The binder covered a helical surface of a TolC family protein from Cyanobacteriota, where exposed leucine, isoleucine and valine side chains lay among polar and charged ones. The starting design, a 91-residue minibinder, met this surface with its first and third helices.

Target sequence: MQLNEYPQAIAKLQRQILKLDQTVLGLQDTLAILSLEIEKQVVSDASLTNDTKRKARRLELQQSDLDYAKAAIDFKTAQFERERLDIELHLLRNQFSLLKLEARREIAAMELHASSAA

Starting binder: GDDDDEDDDEELLKLLDKGFDFFLLVRAALDGGPDKIKSKEDVEKAFDEVIKELEKAIKKTKNDELKEIGEAYIPPLASILVIAIEFFKSQ

Modelled complex:
């Protein structure tokens, strides 16, 4: 990657990370609402006449909730991808810094040569 | 009376269903399915109506478990409204 390409590549990663941060927040809210729906169903079911039956029903609903399972997988996937992109961003910034330093060293060497030739 | 207490609980349950449907509708629209949400104003109006009625029903119910559940719905509903407002600003 050429030195002049780094600013756009860095900005692209930063926008992707921001989008993932927003996705993670939305999935946290989705998981919270889906959990509350299970609690609502358990509390409002008059056929559940004791705490043992309510606990059993809650576990059954939690284990069989495909929407919750999907949201939980999507949440972990988004967190992992966000972490992966953050590592990549860090590396790209370090590479950019090293290439800038190298370019400054080359300019300084040219200036020394020019001054001795004058 | 005792009949009023059961009606208060049932009212709260219906409002929680509306709140859940509202959350899912807005979430689906933000994921790229805008057929059912036309504007920021529609989202704000629907949210205010649901939250205002929900808060009233929470106060009326004497069932502590339902009250706690109702109160727990409010933060996620408020959060999705904020996200929806920011989405419409970026349009």
């Amino acid at each position: 990657m050429q030195l002049n390409e780094y600013p756009q590549a860095i900005a692209k990663l930063q926008r992707q990370i921001l989008k993932l941060d927003q996705t993670v927040l939305g999935l946290q809210d989705t998981l919270a609402i889906l959990s509350l729906e299970i609690e609502k169903q358990v509390v409002s079911d008059a056929s559940l006449t004791n705490d043992t039956k309510r606990k059993a029903r809650r576990l059954e609903l939690q284990q069989s909730d495909l929407d919750y399972a999907k949201a939980a997988i999507d949440f972990k996937t988004a967190q992992f991808e966000r972490e992966r992109l953050d590592i990549e961003l860090h590396l790209l910034r370090n590479q950019f810094s090293l290439l800038k330093l190298e370019a400054r060293r080359e300019i300084a060497a040219m200036e020394l040569h020019a001054s001795s030739a004058a | 009376g005792d009949d009023d207490d059961e009606d208060d609980d049932e009212e709260l349950l219906k409002l929680l269903d509306k709140g859940f449907d509202f959350f899912l509708l807005v979430r689906a629209a933000l994921d790229g399915g805008p057929d059912k949400i036309k504007s920021k104003e529609d989202v704000e109006k629907a949210f205010d109506e649901v939250i205002k009625e929900l808060e009233k029903a929470i106060k009326k119910t004497k069932n502590d478990e339902l009250k706690e559940i109702g109160e727990a719905y409010i933060p996620p509903l408020a959060s999705i409204l904020v996200i929806a407002i920011e989405f419409f600003k970026s349009q």

All structures, and all verdicts on whether binding rose, fell or held, were computed rather than measured. Each mutant was made from the best design so far, the incumbent, and compared with it. Mutations always refer to the binder.

## Mutant 1: Ala72Tyr

Ala72, on helix 3, rested against the target's Leu36. With tyrosine there, the design ranked worse. No reliable pose emerged, but a large ring may not have fitted where a methyl group had met the leucine.

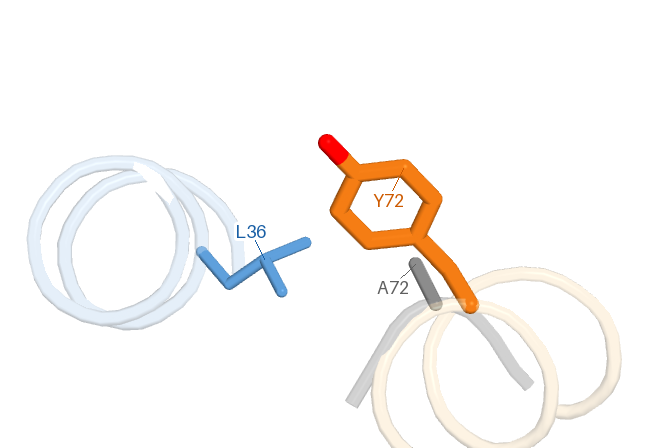
Ala72Tyr overlaid on the earlier pose near target Leu36, with the old side chain gray, the new one orange and the target residue blue. The close-ups each come from a single predicted structure, whose polar contacts are dashed; a bond that most other predictions lack is treated as absent in the text.

## Mutant 2: Glu65Leu + Ile69Phe

Both original helix 3 residues touched the target's Val43, and Ile69 also reached its Glu39. The pair of mutations was predicted to be harmful, and the binder could not be placed with confidence. Crowding by phenylalanine and loss of the glutamate's charge were both plausible causes.

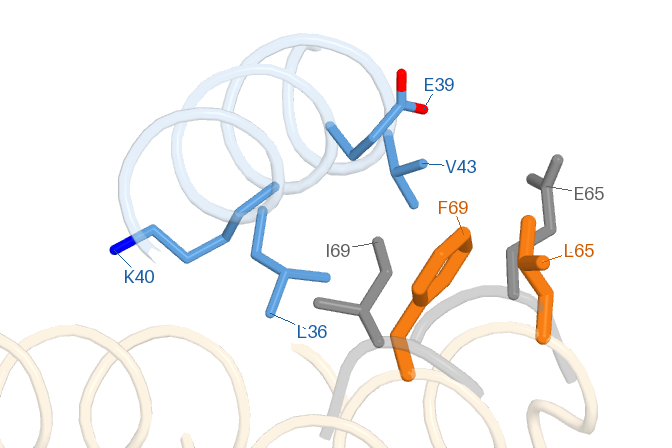
Glu65Leu + Ile69Phe overlaid on the earlier pose, with target Leu36, Glu39, Lys40 and Val43.

## Mutant 3: Phe23His + Ile80Phe

Phe23, on helix 1, lay against the target's Asp29, Thr30 and Ile33, while Ile80, on helix 3, had no steady partner. This mutant ranked far better and became the incumbent.

His23 kept contact with target Thr30 and Ile33 and added a hydrogen bond to the threonine. Phe80 settled against target Gly26 and Asp29, making a backbone hydrogen bond to the latter. Histidine probably suited the partly polar patch, while glycine's lack of a side chain left room for a phenyl ring. Neither mutation was tested alone.

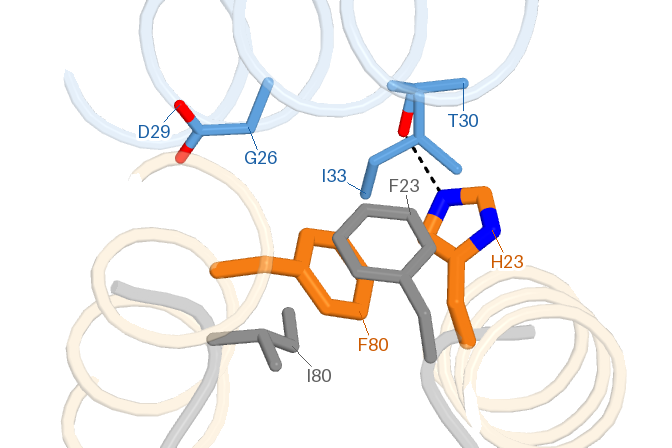
Phe23His + Ile80Phe, with target Gly26, Asp29, Thr30 and Ile33.

## Mutant 4: Ile85Val

Ile85 sat on helix 3 without a lasting target contact. Shortening it to valine was predicted to be helpful, and the mutation was kept. Val85 did not engage the target either, but the binder's Arg27 gained a hydrogen bond to target Thr30, perhaps through a small adjustment in helix packing.

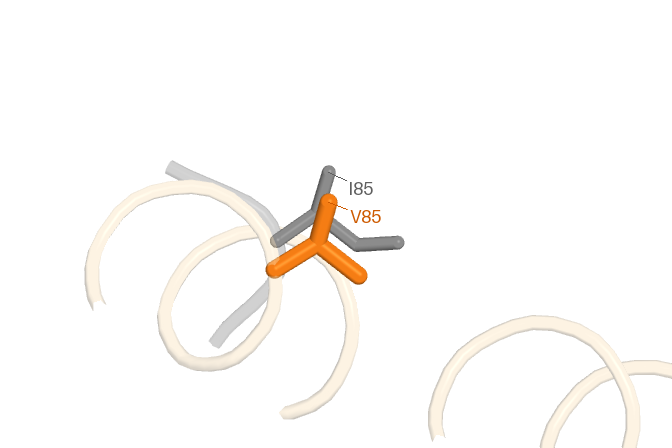
Ile85Val, with no target residue near enough to draw.

## Mutant 5: Gly33Asp + Tyr73Val + Ser90Ala

Tyr73, on helix 3, touched the target's Ile33 and Leu36 and hydrogen-bonded to its Glu37. The binder's Gly33, in a loop, and Ser90, on helix 3, had no steady target contacts. The combination ranked better, and all three mutations were carried forward.

Val73 kept both hydrophobic contacts without the hydrogen bond. The binder's Phe20 traded target Leu34 for Leu36 and Lys40, and its Asp17 no longer sat close to the like-charged target Glu37. A smaller side chain may have allowed a snugger fit with less repulsion, though its contribution was not isolated.

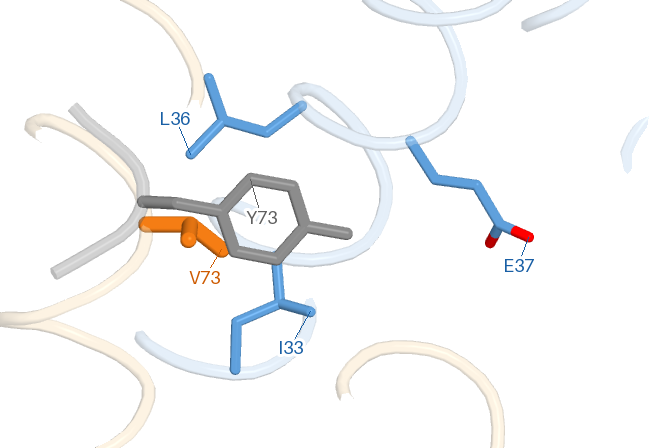
Tyr73Val, with target Ile33, Leu36 and Glu37.

## Mutant 6: Glu55Lys + Glu65Asp + Ile83Leu

In the incumbent, Glu65 touched target Val43 and formed a salt bridge with target Arg54, while Ile83, on helix 3, covered target Leu25 and Gly26. Glu55, on helix 2, had no regular partner on the target. The mutant ranked worse.

Asp65 lost the salt bridge, Leu83 only grazed target Gln22 and Gly26, and the pose shifted, costing the binder's Leu24 and Arg27 contacts. Aspartate may have been too short, or leucine's branching a poorer fit.

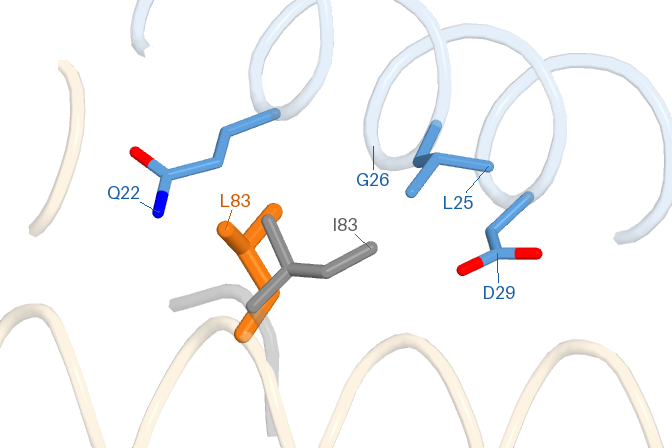
Ile83Leu, with target Gln22, Leu25, Gly26 and Asp29.

## Mutant 7: Phe20Tyr + Val73Tyr

Phe20, on helix 1, nestled among the target's Ile33, Leu36, Glu37 and Lys40, and Val73 shared the first two. The two tyrosines were predicted to be very harmful.

Tyr73 recovered its hydrogen bond to target Glu37, but the binder's Asp17 again approached that acid, and His23 lost its hold on target Thr30 and Leu34. The added bulk and hydroxyl groups probably disturbed more than one hydrogen bond could repay.

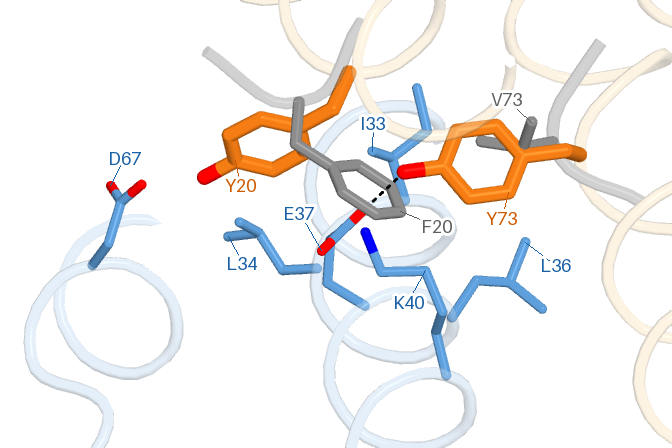
Phe20Tyr + Val73Tyr, with target Ile33, Leu34, Leu36, Glu37, Lys40 and Asp67.

## Mutant 8: Ile51Met + Lys89Arg

Neither Ile51, on helix 2, nor Lys89, on helix 3, consistently touched the target. The mutant ranked far worse. The replacements made no steady contacts either, yet the pose moved, separating binder Leu24 from target Asp67 and binder Arg27 from target Leu27 and Thr30. Altered packing within the binder was one possible cause.

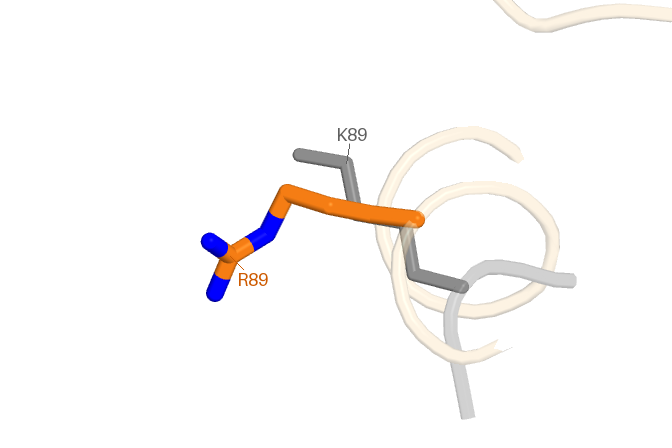
Lys89Arg, with no target residue within drawing range.

## Mutant 9: Gly19Ala + Lys40Ala

The binder's Gly19, on helix 1, and Lys40, on helix 2, lacked stable target contacts. Alanine at both was predicted to be harmless but brought no gain, so the incumbent stayed. Neither alanine engaged the target.

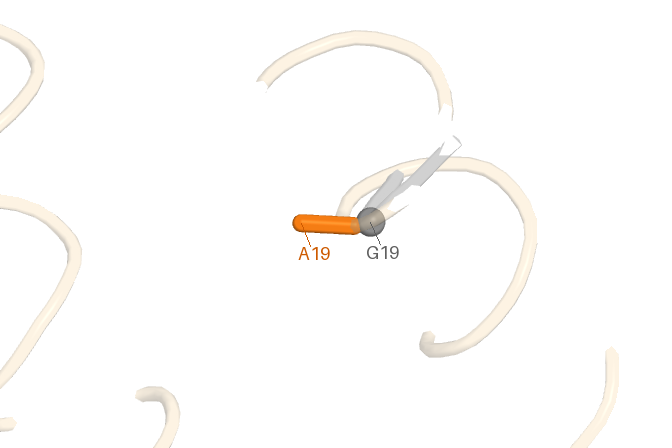
Gly19Ala, with no target residue close enough to show.

## Mutant 10: Asp42Glu

Asp42, on helix 2, had no steady contact with the target. Lengthening it by one carbon gave a design that ranked worse. The binder's Arg27 gained a salt bridge to target Asp67 but left target Leu27, and binder His23 and Leu24 also lost packing. How the mutation produced these changes was unclear.

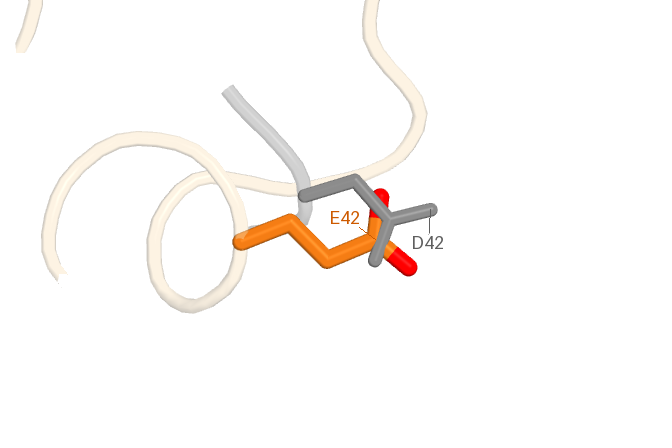
Asp42Glu, with no target residue near enough to draw.

## Mutant 11: Asp35Glu

Asp35 lay in a binder loop with no lasting target partner. The glutamate version ranked about the same and was not adopted. It preserved the charge and made no new contact, which probably explained the tolerance.

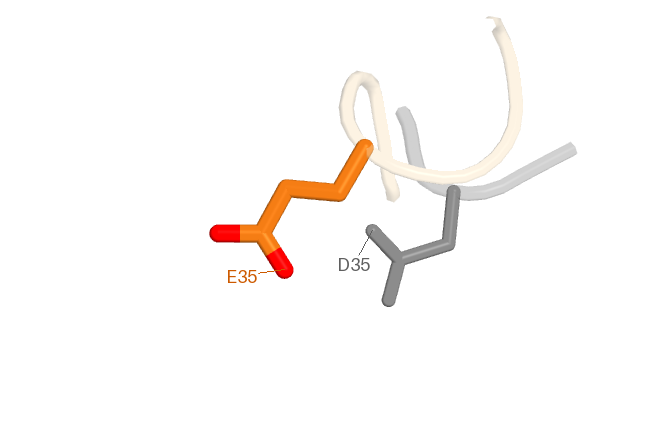
Asp35Glu, with no target residue within drawing range.

## Mutant 12: Glu65Trp + Phe87Tyr

Near opposite ends of helix 3, Glu65 met the target's Val43 and Arg54, and Phe87 leaned on its Lys19. Together the mutations were predicted to be very harmful, and no trustworthy pose was found. Tryptophan could not have kept the salt bridge, although the added hydroxyl at 87 may also have mattered.

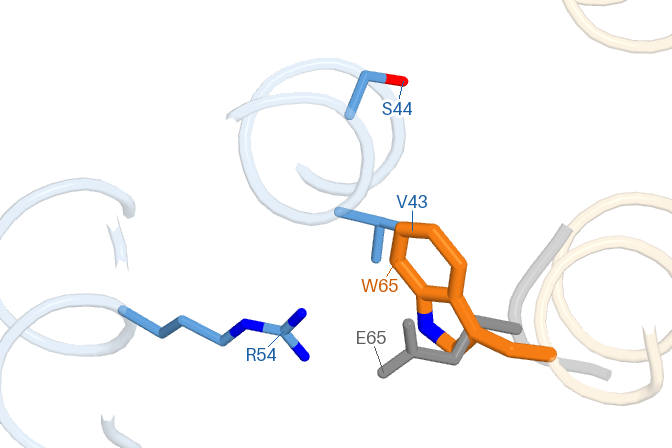
Glu65Trp overlaid on the earlier pose, with target Val43, Ser44 and Arg54.

## Mutant 13: Ile69Asp + Leu77Lys

On helix 3, Ile69 contacted the target's Leu36, Glu39, Lys40 and Val43, and Leu77 touched its Ile33. The charged replacements ranked far worse and left the binder's placement uncertain. Burying charges against this largely hydrophobic strip would probably have cost them their water with little in return.

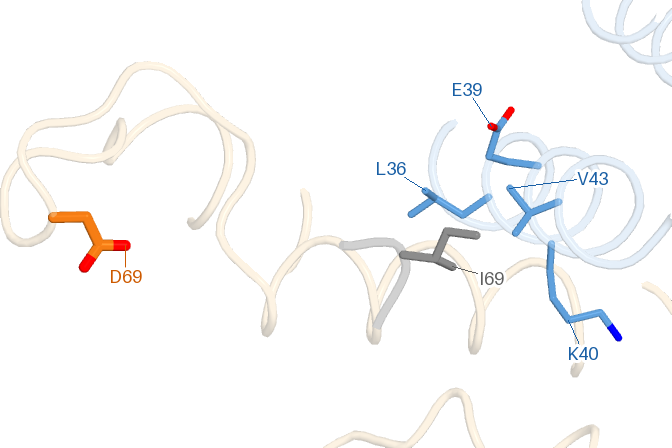
Ile69Asp overlaid on the earlier pose, with target Leu36, Glu39, Lys40 and Val43.

## Mutant 14: Arg27Ile + Glu65Ser

Arg27, on helix 1, lay along target Leu27 and Thr30, hydrogen-bonding to the latter, while Glu65 met target Val43 and Arg54. Replacing both was predicted to be very harmful. The binder took a different pose, with Ile27 on target Gln95 and Ser65 just brushing target Ala108. The two long polar side chains may have helped to hold it at its original site.

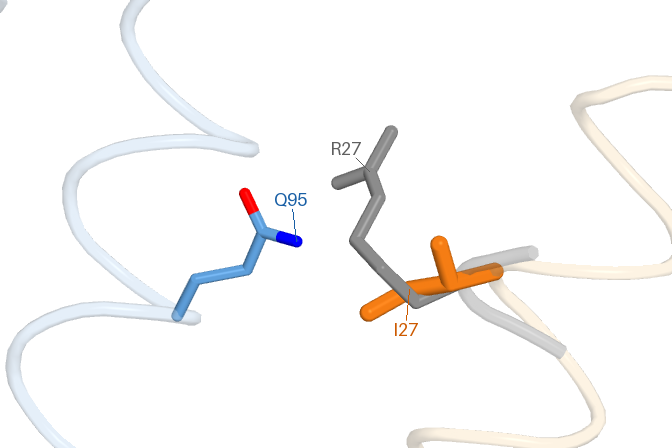
Arg27Ile near target Gln95, with the old binder overlaid on the new pose.

## Mutant 15: Val43Ala

The binder's own Val43, on helix 2, made no consistent target contact. Trimming it to alanine ranked worse. Binder Arg27 exchanged target Leu27 and the Thr30 hydrogen bond for a salt bridge with target Asp67, which binder Leu24 no longer touched. The smaller residue may have weakened the support behind helix 1.

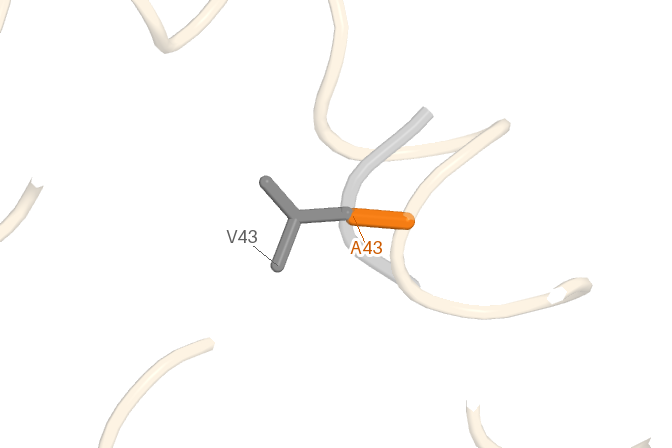
Val43Ala, with no target residue close enough to show.

## Mutant 16: Arg27Met + Ile83Arg

Arg27 engaged the target's Leu27 and Thr30, and Ile83 its Leu25 and Gly26. This pair was predicted to be harmful.

Met27 touched target Thr30 and Asp67 without a hydrogen bond. Arg83 kept the isoleucine's partners and formed a salt bridge with target Asp29, but binder Phe80 lost its backbone hydrogen bond to that residue, and Phe87 left target Lys19. These losses apparently outweighed the new charge pair.

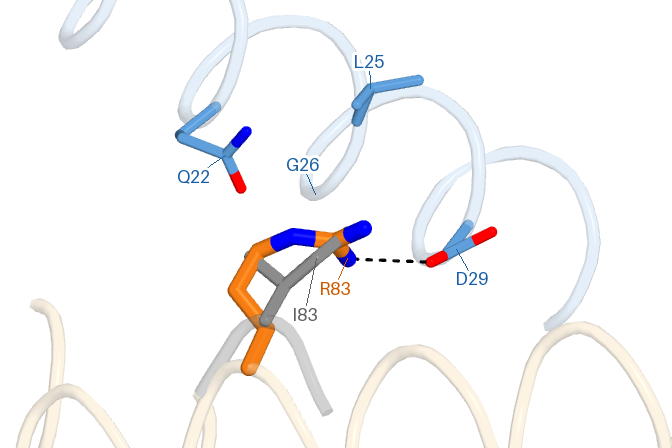
Ile83Arg, with target Gln22, Leu25, Gly26 and Asp29.

## Mutant 17: Ser79Lys

Ser79, on helix 3, hydrogen-bonded to the target's Asp29. Lysine in its place ranked far worse and yielded no dependable pose. Despite its complementary charge, it was probably too long for a site that suited a short hydroxyl-bearing side chain.

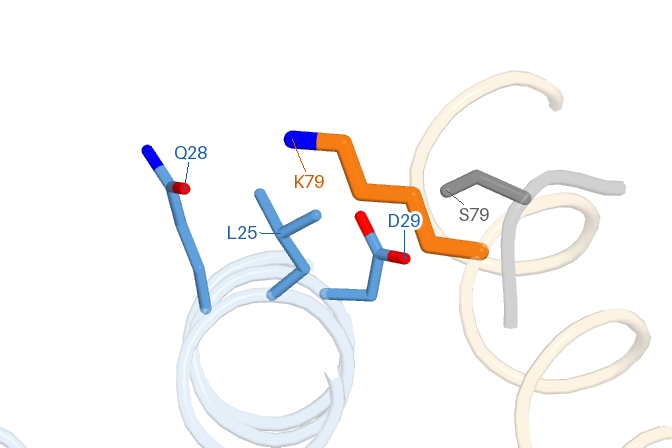
Ser79Lys overlaid on the earlier pose, with target Leu25, Gln28 and Asp29.

## The resulting design

Mutant 5 was the best overall and ranked far better than the start, with a confidently predicted interface. It carried Phe23His + Gly33Asp + Tyr73Val + Ile80Phe + Ile85Val + Ser90Ala.

Final binder: GDDDDEDDDEELLKLLDKGFDFHLLVRAALDGDPDKIKSKEDVEKAFDEVIKELEKAIKKTKNDELKEIGEAVIPPLASFLVIAVEFFKAQ

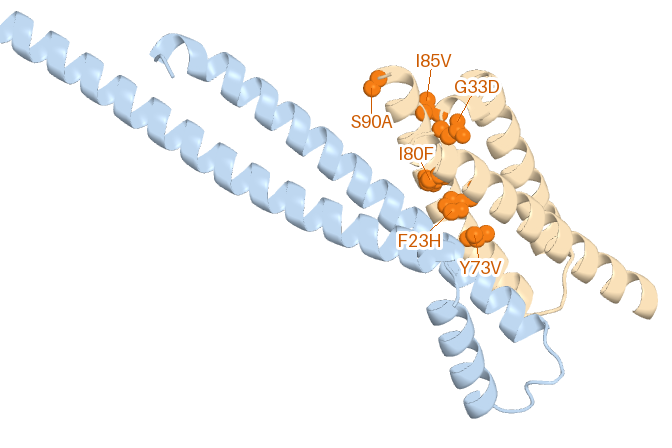
The final complex, with the target pale blue, the binder pale orange and side chains that differ from the start as orange spheres.

## What the predictions favored

The predictions favored hydrophobic cover for the target's Ile33, Leu36 and Val43, supplied by the binder's Phe20, Ile69 and Leu77 alongside a compact Ala72 and Val73. Further along, an aromatic ring at binder position 80 and isoleucine at 83 covered the area around target Gly26.

The favored polar contacts came from binder His23 and Arg27 at target Thr30, a short Ser79 at target Asp29, and a glutamate at 65 long enough to reach target Arg54. Binder Asp17 and Asp31 also paired with target Lys40 and Lys70, respectively, but were never varied.

The predictions argued against large residues at binder positions 72 and 79 and, from combined mutations only, against charges at 69 and 77 or tyrosines at 20 and 73. They did not reward new salt bridges that came at the expense of existing contacts. Even conservative changes on helix 2 called for caution, since those at binder positions 42 and 43 ranked worse without any steady target contact of their own.